# Editing a minibinder against the glycerol operon regulatory protein

The target is the glycerol operon regulatory protein from Bacillales.

Target sequence: MDHLPAKEQATDRNTVRAVERALDILLCFGTDRDLGLTEISSRVSLHKSTVHRLLASLEAKGFVERHQQSDRYRLGWGVLELASQMFQSDDLVSRVLPEMTALRDSIGETISLYVRSGIERIRIQAIEGVHPVRRVANIGKRFPLYVGASGKVLLAFSSDNVLEELRTLGAFPEELDISELKLQCDHIRQVGYAVSIEEREVGAAAVAAPIFDRQHKCIAALSVSGPVDRYTPSEVIHFAKSCMDTSEAISRYLGL

Starting minibinder: SLEEELLSQGFDISDEKDVKKFVKKQFKENKKLKKKMEKKFGKGKMNWQKVFIYMYMNPHVRQ

Structure prediction before any mutation:
């Protein structure tokens, strides 16, 4: 009885609808710190009574908190408790943070650290640059792998099956030229870094380089980013060298 | 590399005018490249630094 397949659609297969709905509610707080019942109900397209019951379950586990007088919700301390297991002293972020700080101090630009999560990348750390006009980078943001410097580094240095997985899932724009992307990845592997000029966002530029573990697996991408006006050809080459030198130092440290 | 080509021709990569001259020379020598870049970046006021960086990271577009 426990393994009957979904008959028609992938969304109906082996998932538990109530769990998916509760997680969707929780994910609303990824963009807003406070939300009311009506706002949540609208975003997840569920009746208020259903949302209210799901919120009660989340609240019982400490994942959300209700403001008694405002009837609004925010993330609860249970989220921090779970997240604290991600920030142990041996984790990637804690081990590379000094090198990220030194790089930011050296070149003045915003430094970010990305990891691959399936067919996406996640910014797991950022140290803002020193200039008044700079990239502001919130941690926890997810981005496609096929666009931007850090995404293409993760694509280029991951196992070959990631690009094929993207193709199979149809997880990129139909107009994306896969042959072009492969040629870009070939070049990135050859030179050791990627550059992005206004790919994700008008006015933004980035350089990225890979970080490898002891087994020579690419586990992260180090990124230098800022406003495109500071990313002239000579500055791009300078930032690429600095980024690669830092990522290599991190990789050597991790390989010990 | 494209930087080495630019430097070998006596251009200074930190000089915006030299980068522009180099890219224009590449366009004169390669009409297909010129058409590709005009399609991607437009024919109007072209940002020559962006074009250089794009060609630098996408060497196949010159072939």
């Amino acid at each position: 009885m426990d393994h009957l397949p979904a008959k028609e659609q992938a969304t109906d297969r082996n998932t538990v609808r109530a769990v998916e709905r509760a997680l969707d509610i929780l994910l609303c707080f990824g963009t807003d710190r406070d939300l009311g019942l009506t706002e949540i109900s609208s975003r997840v397209s569920l009746h208020k009574s259903t949302v209210h019951r799901l919120l009660a379950s989340l609240e019982a586990k400490g994942f959300v908190e209700r403001h008694q007088q405002s009837d609004r919700y925010r993330l609860g301390w249970g989220v921090l408790e779970l997240a604290s297991q991600m920030f142990q002293s041996d984790d990637l972020v804690s081990r590379v943070l000094p090198e990220m700080t030194a790089l930011r101090d050296s070149i003045g630009e915003t430094i970010s650290l990305y990891v691959r999560s399936g067919i996406e990348r996640i910014r797991i750390q950022a140290i803002e640059g020193v200039h008044p006009v700079r990239r502001v980078a919130n941690i926890g943001k997810r981005f496609p792998l096929y666009v931007g410097a850090s995404g293409k580094v993760l694509l280029a240095f991951s196992s070959d099956n990631v690009l094929e997985e993207l193709r199979t899932l149809g997880a990129f724009p139909e107009e994306l030229d896969i042959s072009e992307l492969k040629l870009q990845c070939d070049h990135i592997r050859q030179v050791g870094y990627a550059v992005s000029i206004e790919e994700r966002e008008v006015g933004a530029a980035a350089v990225a380089a890979p970080i490898f573990d002891r087994q020579h697996k690419c586990i992260a991408a180090l990124s230098v980013s800022g406003p495109v006006d500071r990313y002239t050809p000579s500055e791009v080459i300078h930032f690429a060298k600095s980024c690669m030198d830092t990522s290599e130092a991190i990789s050597r440290y991790l390989g010990l | 590399s494209l930087e080495e080509e630019l430097l070998s021709q006596g251009f200074d990569i930190s000089d915006e005018k030299d980068v522009k001259k180099f890219v224009k020379k590449q366009f004169k020598e390669n009409k297909k490249l010129k058409k590709k870049m005009e399609k991607k970046f437009g024919k109007g006021k072209m940002n020559w630094q962006k074009v250089f960086i794009y060609m630098y990271m996408n060497p196949h577009v010159r072939q």

All structures here, and the effect of every edit, come from computational prediction and have not been measured.

1. The first candidate carries H60Y and is a poorer predicted binder than the starting design. In a binder loop, H60 lies against target residues E180 and L183 and forms a hydrogen bond with E180. Tyrosine touches both and also reaches the target's Q184, but makes no such bond. In this design, the extra contact apparently does not compensate for replacing the smaller polar ring. The starting design remains the incumbent, the best design so far.

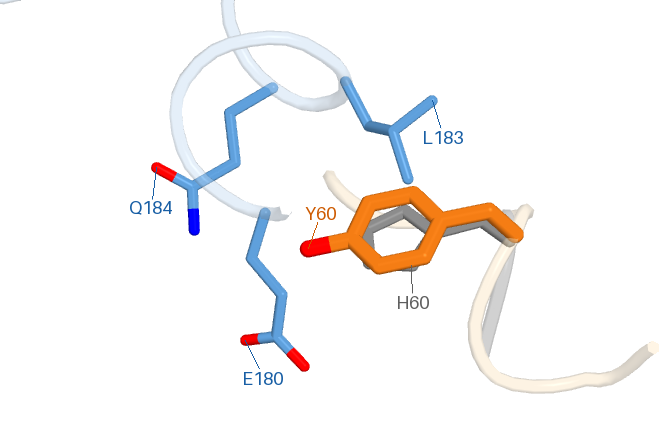
The H60Y edit, with the old side chain in gray, the new one in orange, and target residues E180, L183 and Q184 in blue. The close-ups each come from a single predicted structure, whose polar contacts are dashed; some don't hold up in repeat predictions, and the text doesn't count them.

2. With H60F, computed binding goes down sharply. Like tyrosine, phenylalanine meets the target's E180, L183 and Q184 without hydrogen bonding to E180. The two rings have the same partners, so the contacts do not explain why this loss is larger. The incumbent keeps H60.

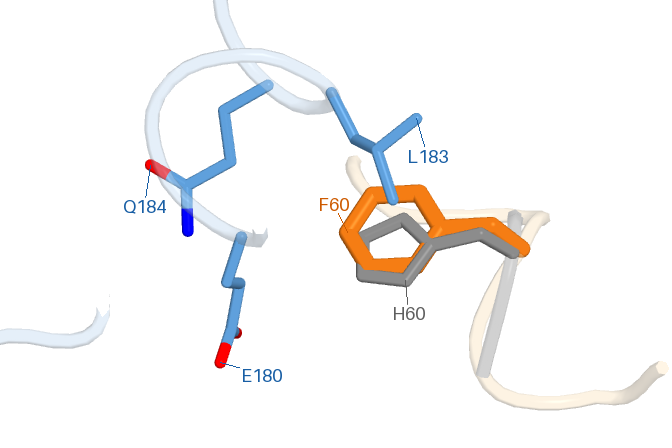
The H60F edit beside target residues E180, L183 and Q184.

3. The P59Q candidate is predicted to bind much more weakly. The binder's P59 rests against H187 in a target helix, whereas the glutamine variant cannot be placed reliably on the target. Proline restricts the backbone, so it may hold this loop in shape as well as supplying a contact. The edit is dropped.

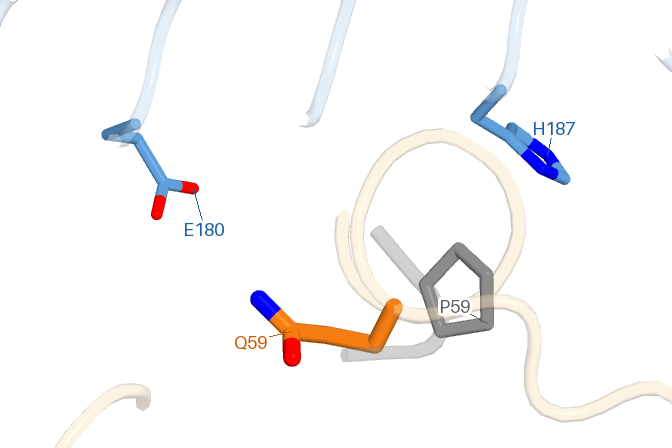
The P59Q edit with target residues E180 and H187.

4. Combining M57W and N58F gives a far poorer predicted binder. At the end of the binder's fourth helix, M57 fits against target residues Y193, A194 and V195, while N58 in the following loop hydrogen bonds to the target's Q184. The candidate's binding geometry is too uncertain for new contacts to be assigned. Two bulky rings may crowd the site, and the phenylalanine side chain cannot replace that hydrogen bond, but neither edit can be blamed alone. Both are discarded.

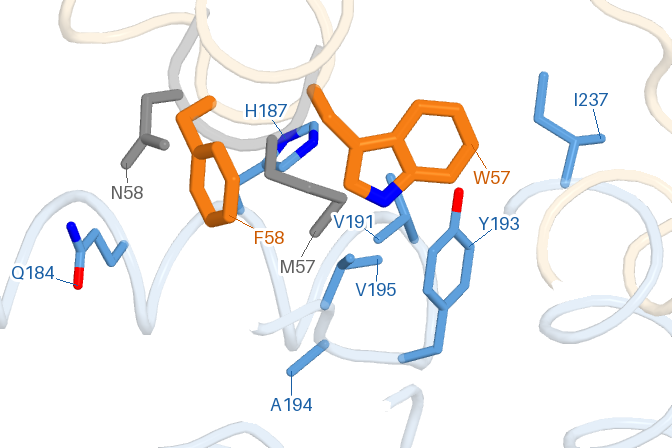
The M57W and N58F edits, overlaid on the incumbent's pose, with target residues including Q184, H187, Y193, A194 and V195.

5. When E3R and S14K are made together, predicted binding is much weaker. In the incumbent, E3 in the first helix touches the target's I237, and loop residue S14 only grazes the target's S234. No dependable arrangement of the complex emerges after the edits. Both introduce long, positively charged side chains, so charge or bulk could be responsible, and their effects cannot be separated. The incumbent stands.

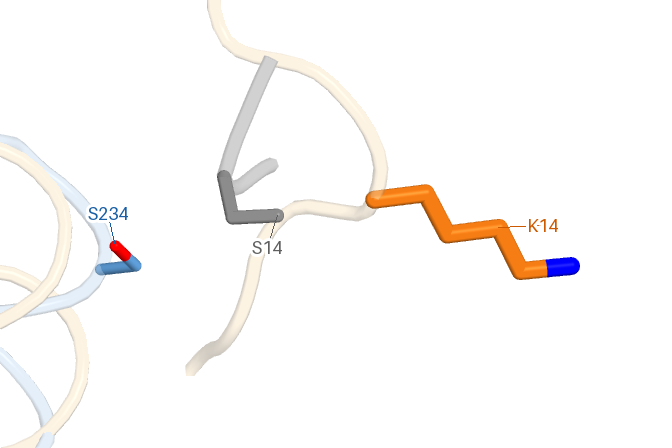
The S14K edit, overlaid on the incumbent's pose, near target residue S234.

6. The candidate with E4D and L7E is a better predicted binder. Both positions lie in the binder's first helix, and neither makes a lasting contact with the target before or after. Elsewhere, the binder's Y56 loses a backbone hydrogen bond to the target's H187, so the contacts offer no explanation for the gain. The pair shortens one acidic side chain and adds another in place of a leucine, which might act through overall charge or the positioning of the helix. This candidate becomes the incumbent, and both edits carry forward.

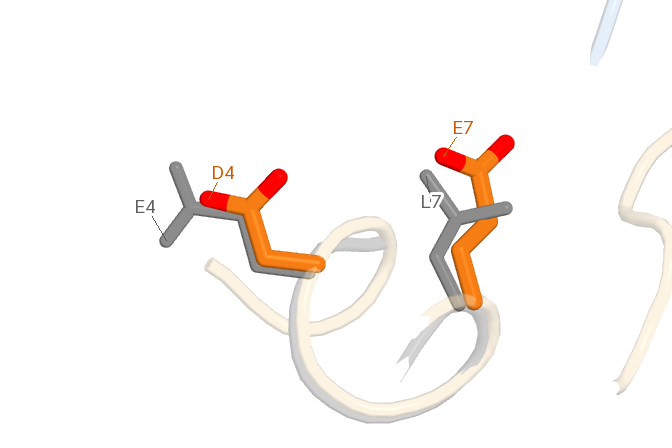
The E4D and L7E edits, with no target residue near enough to be drawn.

7. With Q49N and Y56Q, both in the binder's fourth helix, computed binding goes down steeply. The shorter N49 still touches the target's P233, as Q49 does. At binder position 56, glutamine gives up tyrosine's hydrogen bond to the target's Y193 and its contact with I237, although the backbone bond to H187 returns. Losing nonpolar contact with I237 is a plausible cause, but Q49N may contribute too. Neither edit is kept.

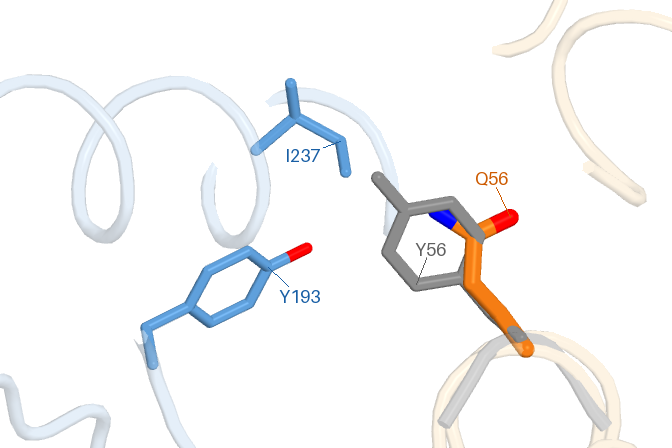
The Y56Q edit with target residues Y193 and I237.

8. The single edit N47D is expected to help. This binder loop position has no consistent contact with the target as either asparagine or aspartate, so direct contacts do not account for the result. Aspartate adds a negative charge with almost no change in size, which suggests a longer-range electrostatic effect or an influence on the loop leading into the fourth helix. N47D joins E4D and L7E in the incumbent.

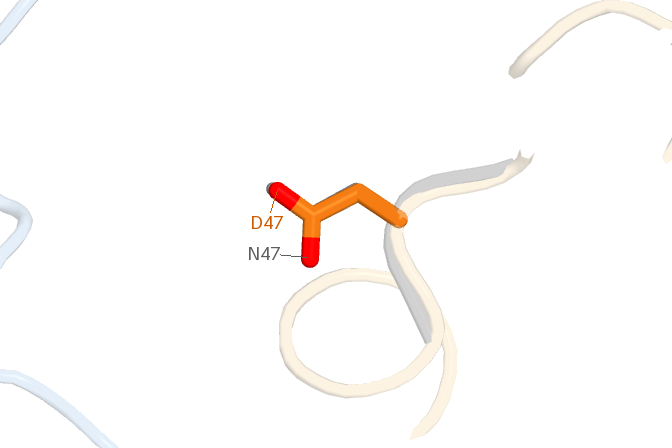
The N47D edit, with no target residue close enough to appear.

9. The Y56M candidate is predicted to bind more tightly. Methionine loses the hydrogen bond to the target's Y193, but preserves the contact with I237 and restores the backbone hydrogen bond to H187. Its binder neighbor M57 now touches H187 as well. A flexible, nonpolar side chain may let this end of the helix settle against the target while still covering I237. Glutamine in candidate 7 makes the same backbone bond without that nonpolar contact, which fits this reading, although it comes with a second edit. The incumbent takes on Y56M.

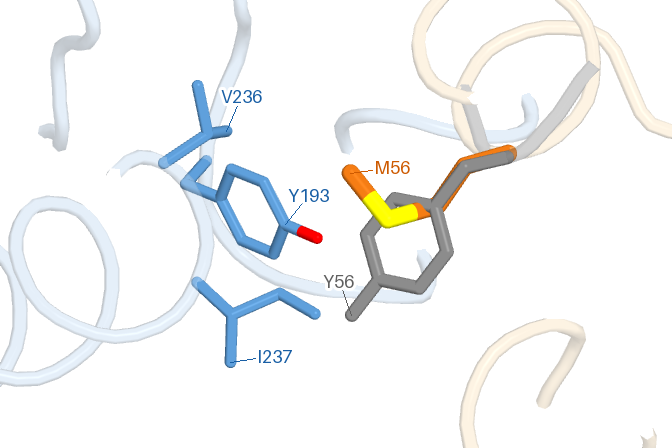
The Y56M edit among target residues Y193, V236 and I237.

10. The edit I13Y is expected to hurt. From a binder loop, I13 touches the target's P233, and tyrosine extends that reach to S234 and I237. At the same time, the binder's E3 loses its own contact with I237. The larger ring may therefore displace an existing interaction, a reminder that touching more of the target need not mean fitting it better. I13 stays.

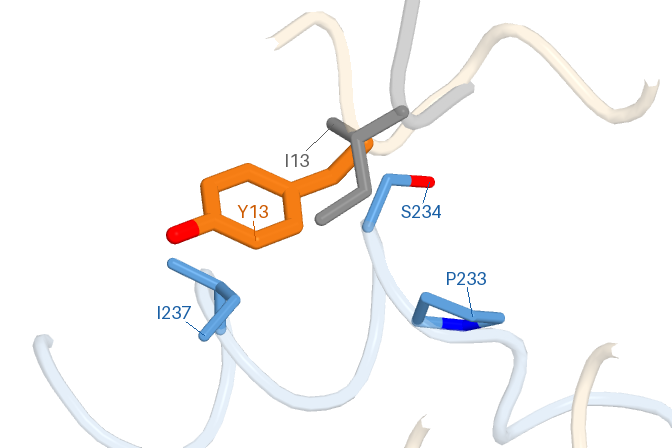
The I13Y edit with target residues P233, S234 and I237.

11. With E3L, predicted binding is about the same. Leucine in the binder's first helix lies against the target's I237 just as glutamate does. This contact probably relies on the carbon portion of the side chain, which both residues provide, more than on charge. The incumbent retains E3.

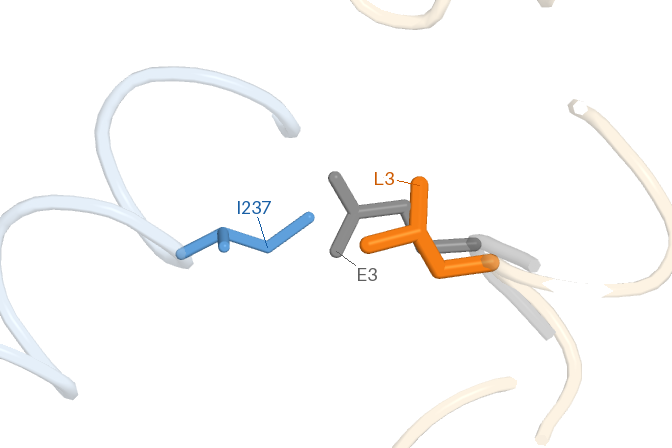
The E3L edit next to target residue I237.

12. Pairing F52R with M57E makes predicted binding far weaker. In the incumbent's fourth helix, F52 covers the target's P233, and M57 nestles against the target's H187, Y193, A194 and V195. The prediction finds no trustworthy placement for the edited binder. Both edits put charges where nonpolar side chains meet the target, and the cost of stripping water from those charges is a likely reason, though the share of each is unknown. The pair is rejected.

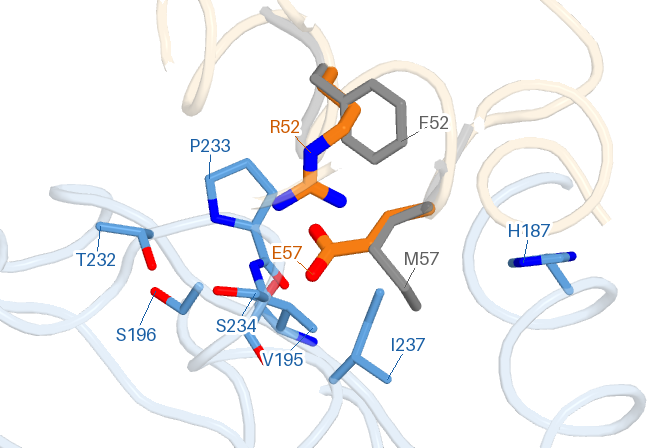
The F52R and M57E edits, overlaid on the incumbent's pose, with target residues including H187, V195, P233 and I237.

13. H60F, now made on the current incumbent, leaves computed binding essentially unchanged. Phenylalanine again contacts the target's E180, L183 and Q184 and forfeits histidine's hydrogen bond to E180. The binder's Y54 also loses a hydrogen bond to E180. The same edit is very costly in candidate 2, so its effect appears to depend on the rest of the binder. Perhaps the edits adopted since then make the interface less reliant on this loop position. With no gain, H60 stays.

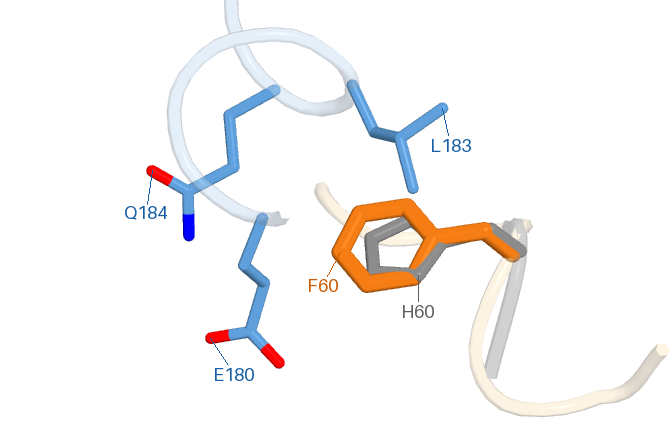
The H60F edit with target residues E180, L183 and Q184.

14. The candidate carrying I53M and N58H is predicted to bind more weakly. In the binder's fourth helix, I53 contacts the target's V195, I197 and P233, and methionine trades V195 for V236. In the binder loop, H58 keeps both the contact and the hydrogen bond that asparagine makes with the target's Q184. Elsewhere, binder V19 parts from target P233, and binder Y54 loses its bond to target E180. These changes suggest a shift in how the binder sits, which cannot be assigned to either edit alone. Neither is adopted.

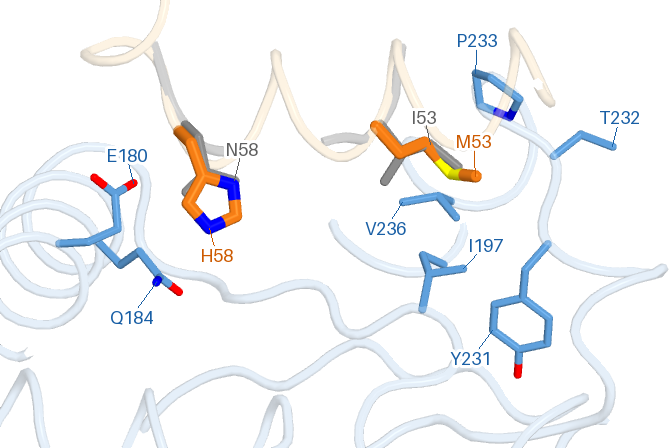
The I53M and N58H edits with target residues including E180, Q184, I197, P233 and V236.

15. H60D is expected to make little difference. Aspartate stays in touch with the target's L183 but loses both the contact and the hydrogen bond with E180, as might be expected of two negative side chains. Together with candidate 13, this suggests that the bond from binder position 60 to E180 is dispensable in the incumbent, which remains as it is.

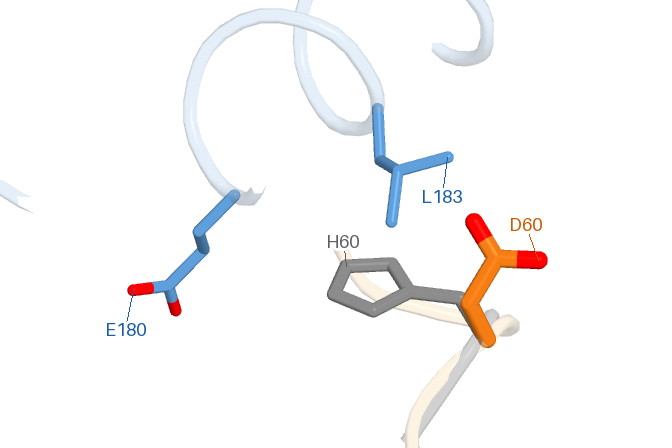
The H60D edit near target residues E180 and L183.

The best design overall is candidate 9, which carries E4D, L7E, N47D and Y56M. It is a far better predicted binder than the starting design, and its interface is modelled with confidence.

Final sequence: SLEDELESQGFDISDEKDVKKFVKKQFKENKKLKKKMEKKFGKGKMDWQKVFIYMMMNPHVRQ

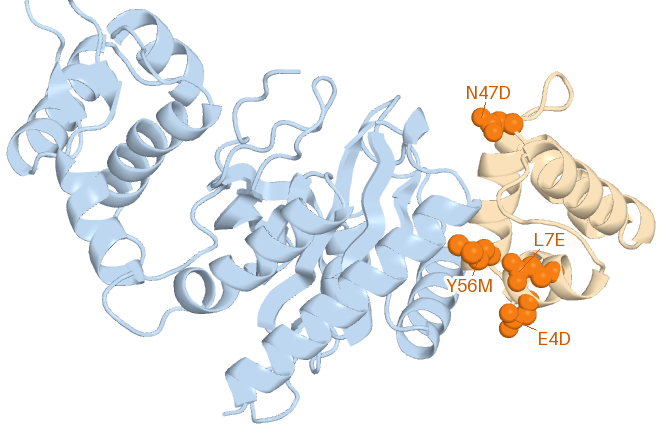
The whole final complex, with the target in pale blue, the binder in pale orange, and the side chains that differ from the start as orange spheres.

Against this target, the predictions favor a largely nonpolar face on the binder's fourth helix. Binder F52 covers target P233, supported by binder I13, V19 and Q49. Binder I53 spans target V195, I197 and P233, while binder M57 lies against target H187 and Y193 through V195. At binder position 56, methionine is preferred to tyrosine, probably because it reaches target I237 while allowing a backbone hydrogen bond to H187.

Polar contacts border this face: binder K50 forms a salt bridge with target E198, and binder Y54 and N58 hydrogen bond to target E180 and Q184 respectively, although none of these is edited on its own. The predictions favor keeping proline at binder position 59. In the final design, position 3 accepts glutamate or leucine, and position 60 accepts histidine, phenylalanine or aspartate, though histidine is the safer choice given the losses on the starting design. Added negative charge away from the interface, from N47D and the E4D and L7E pair, is also favored, for reasons the contacts do not reveal.

The predictions disfavor tyrosine at binder position 13. They also disfavor, on evidence from paired edits only, charges at 52 and 57, large aromatic rings at 57 and 58, basic residues at 3 and 14, Q49N with Y56Q, and I53M with N58H.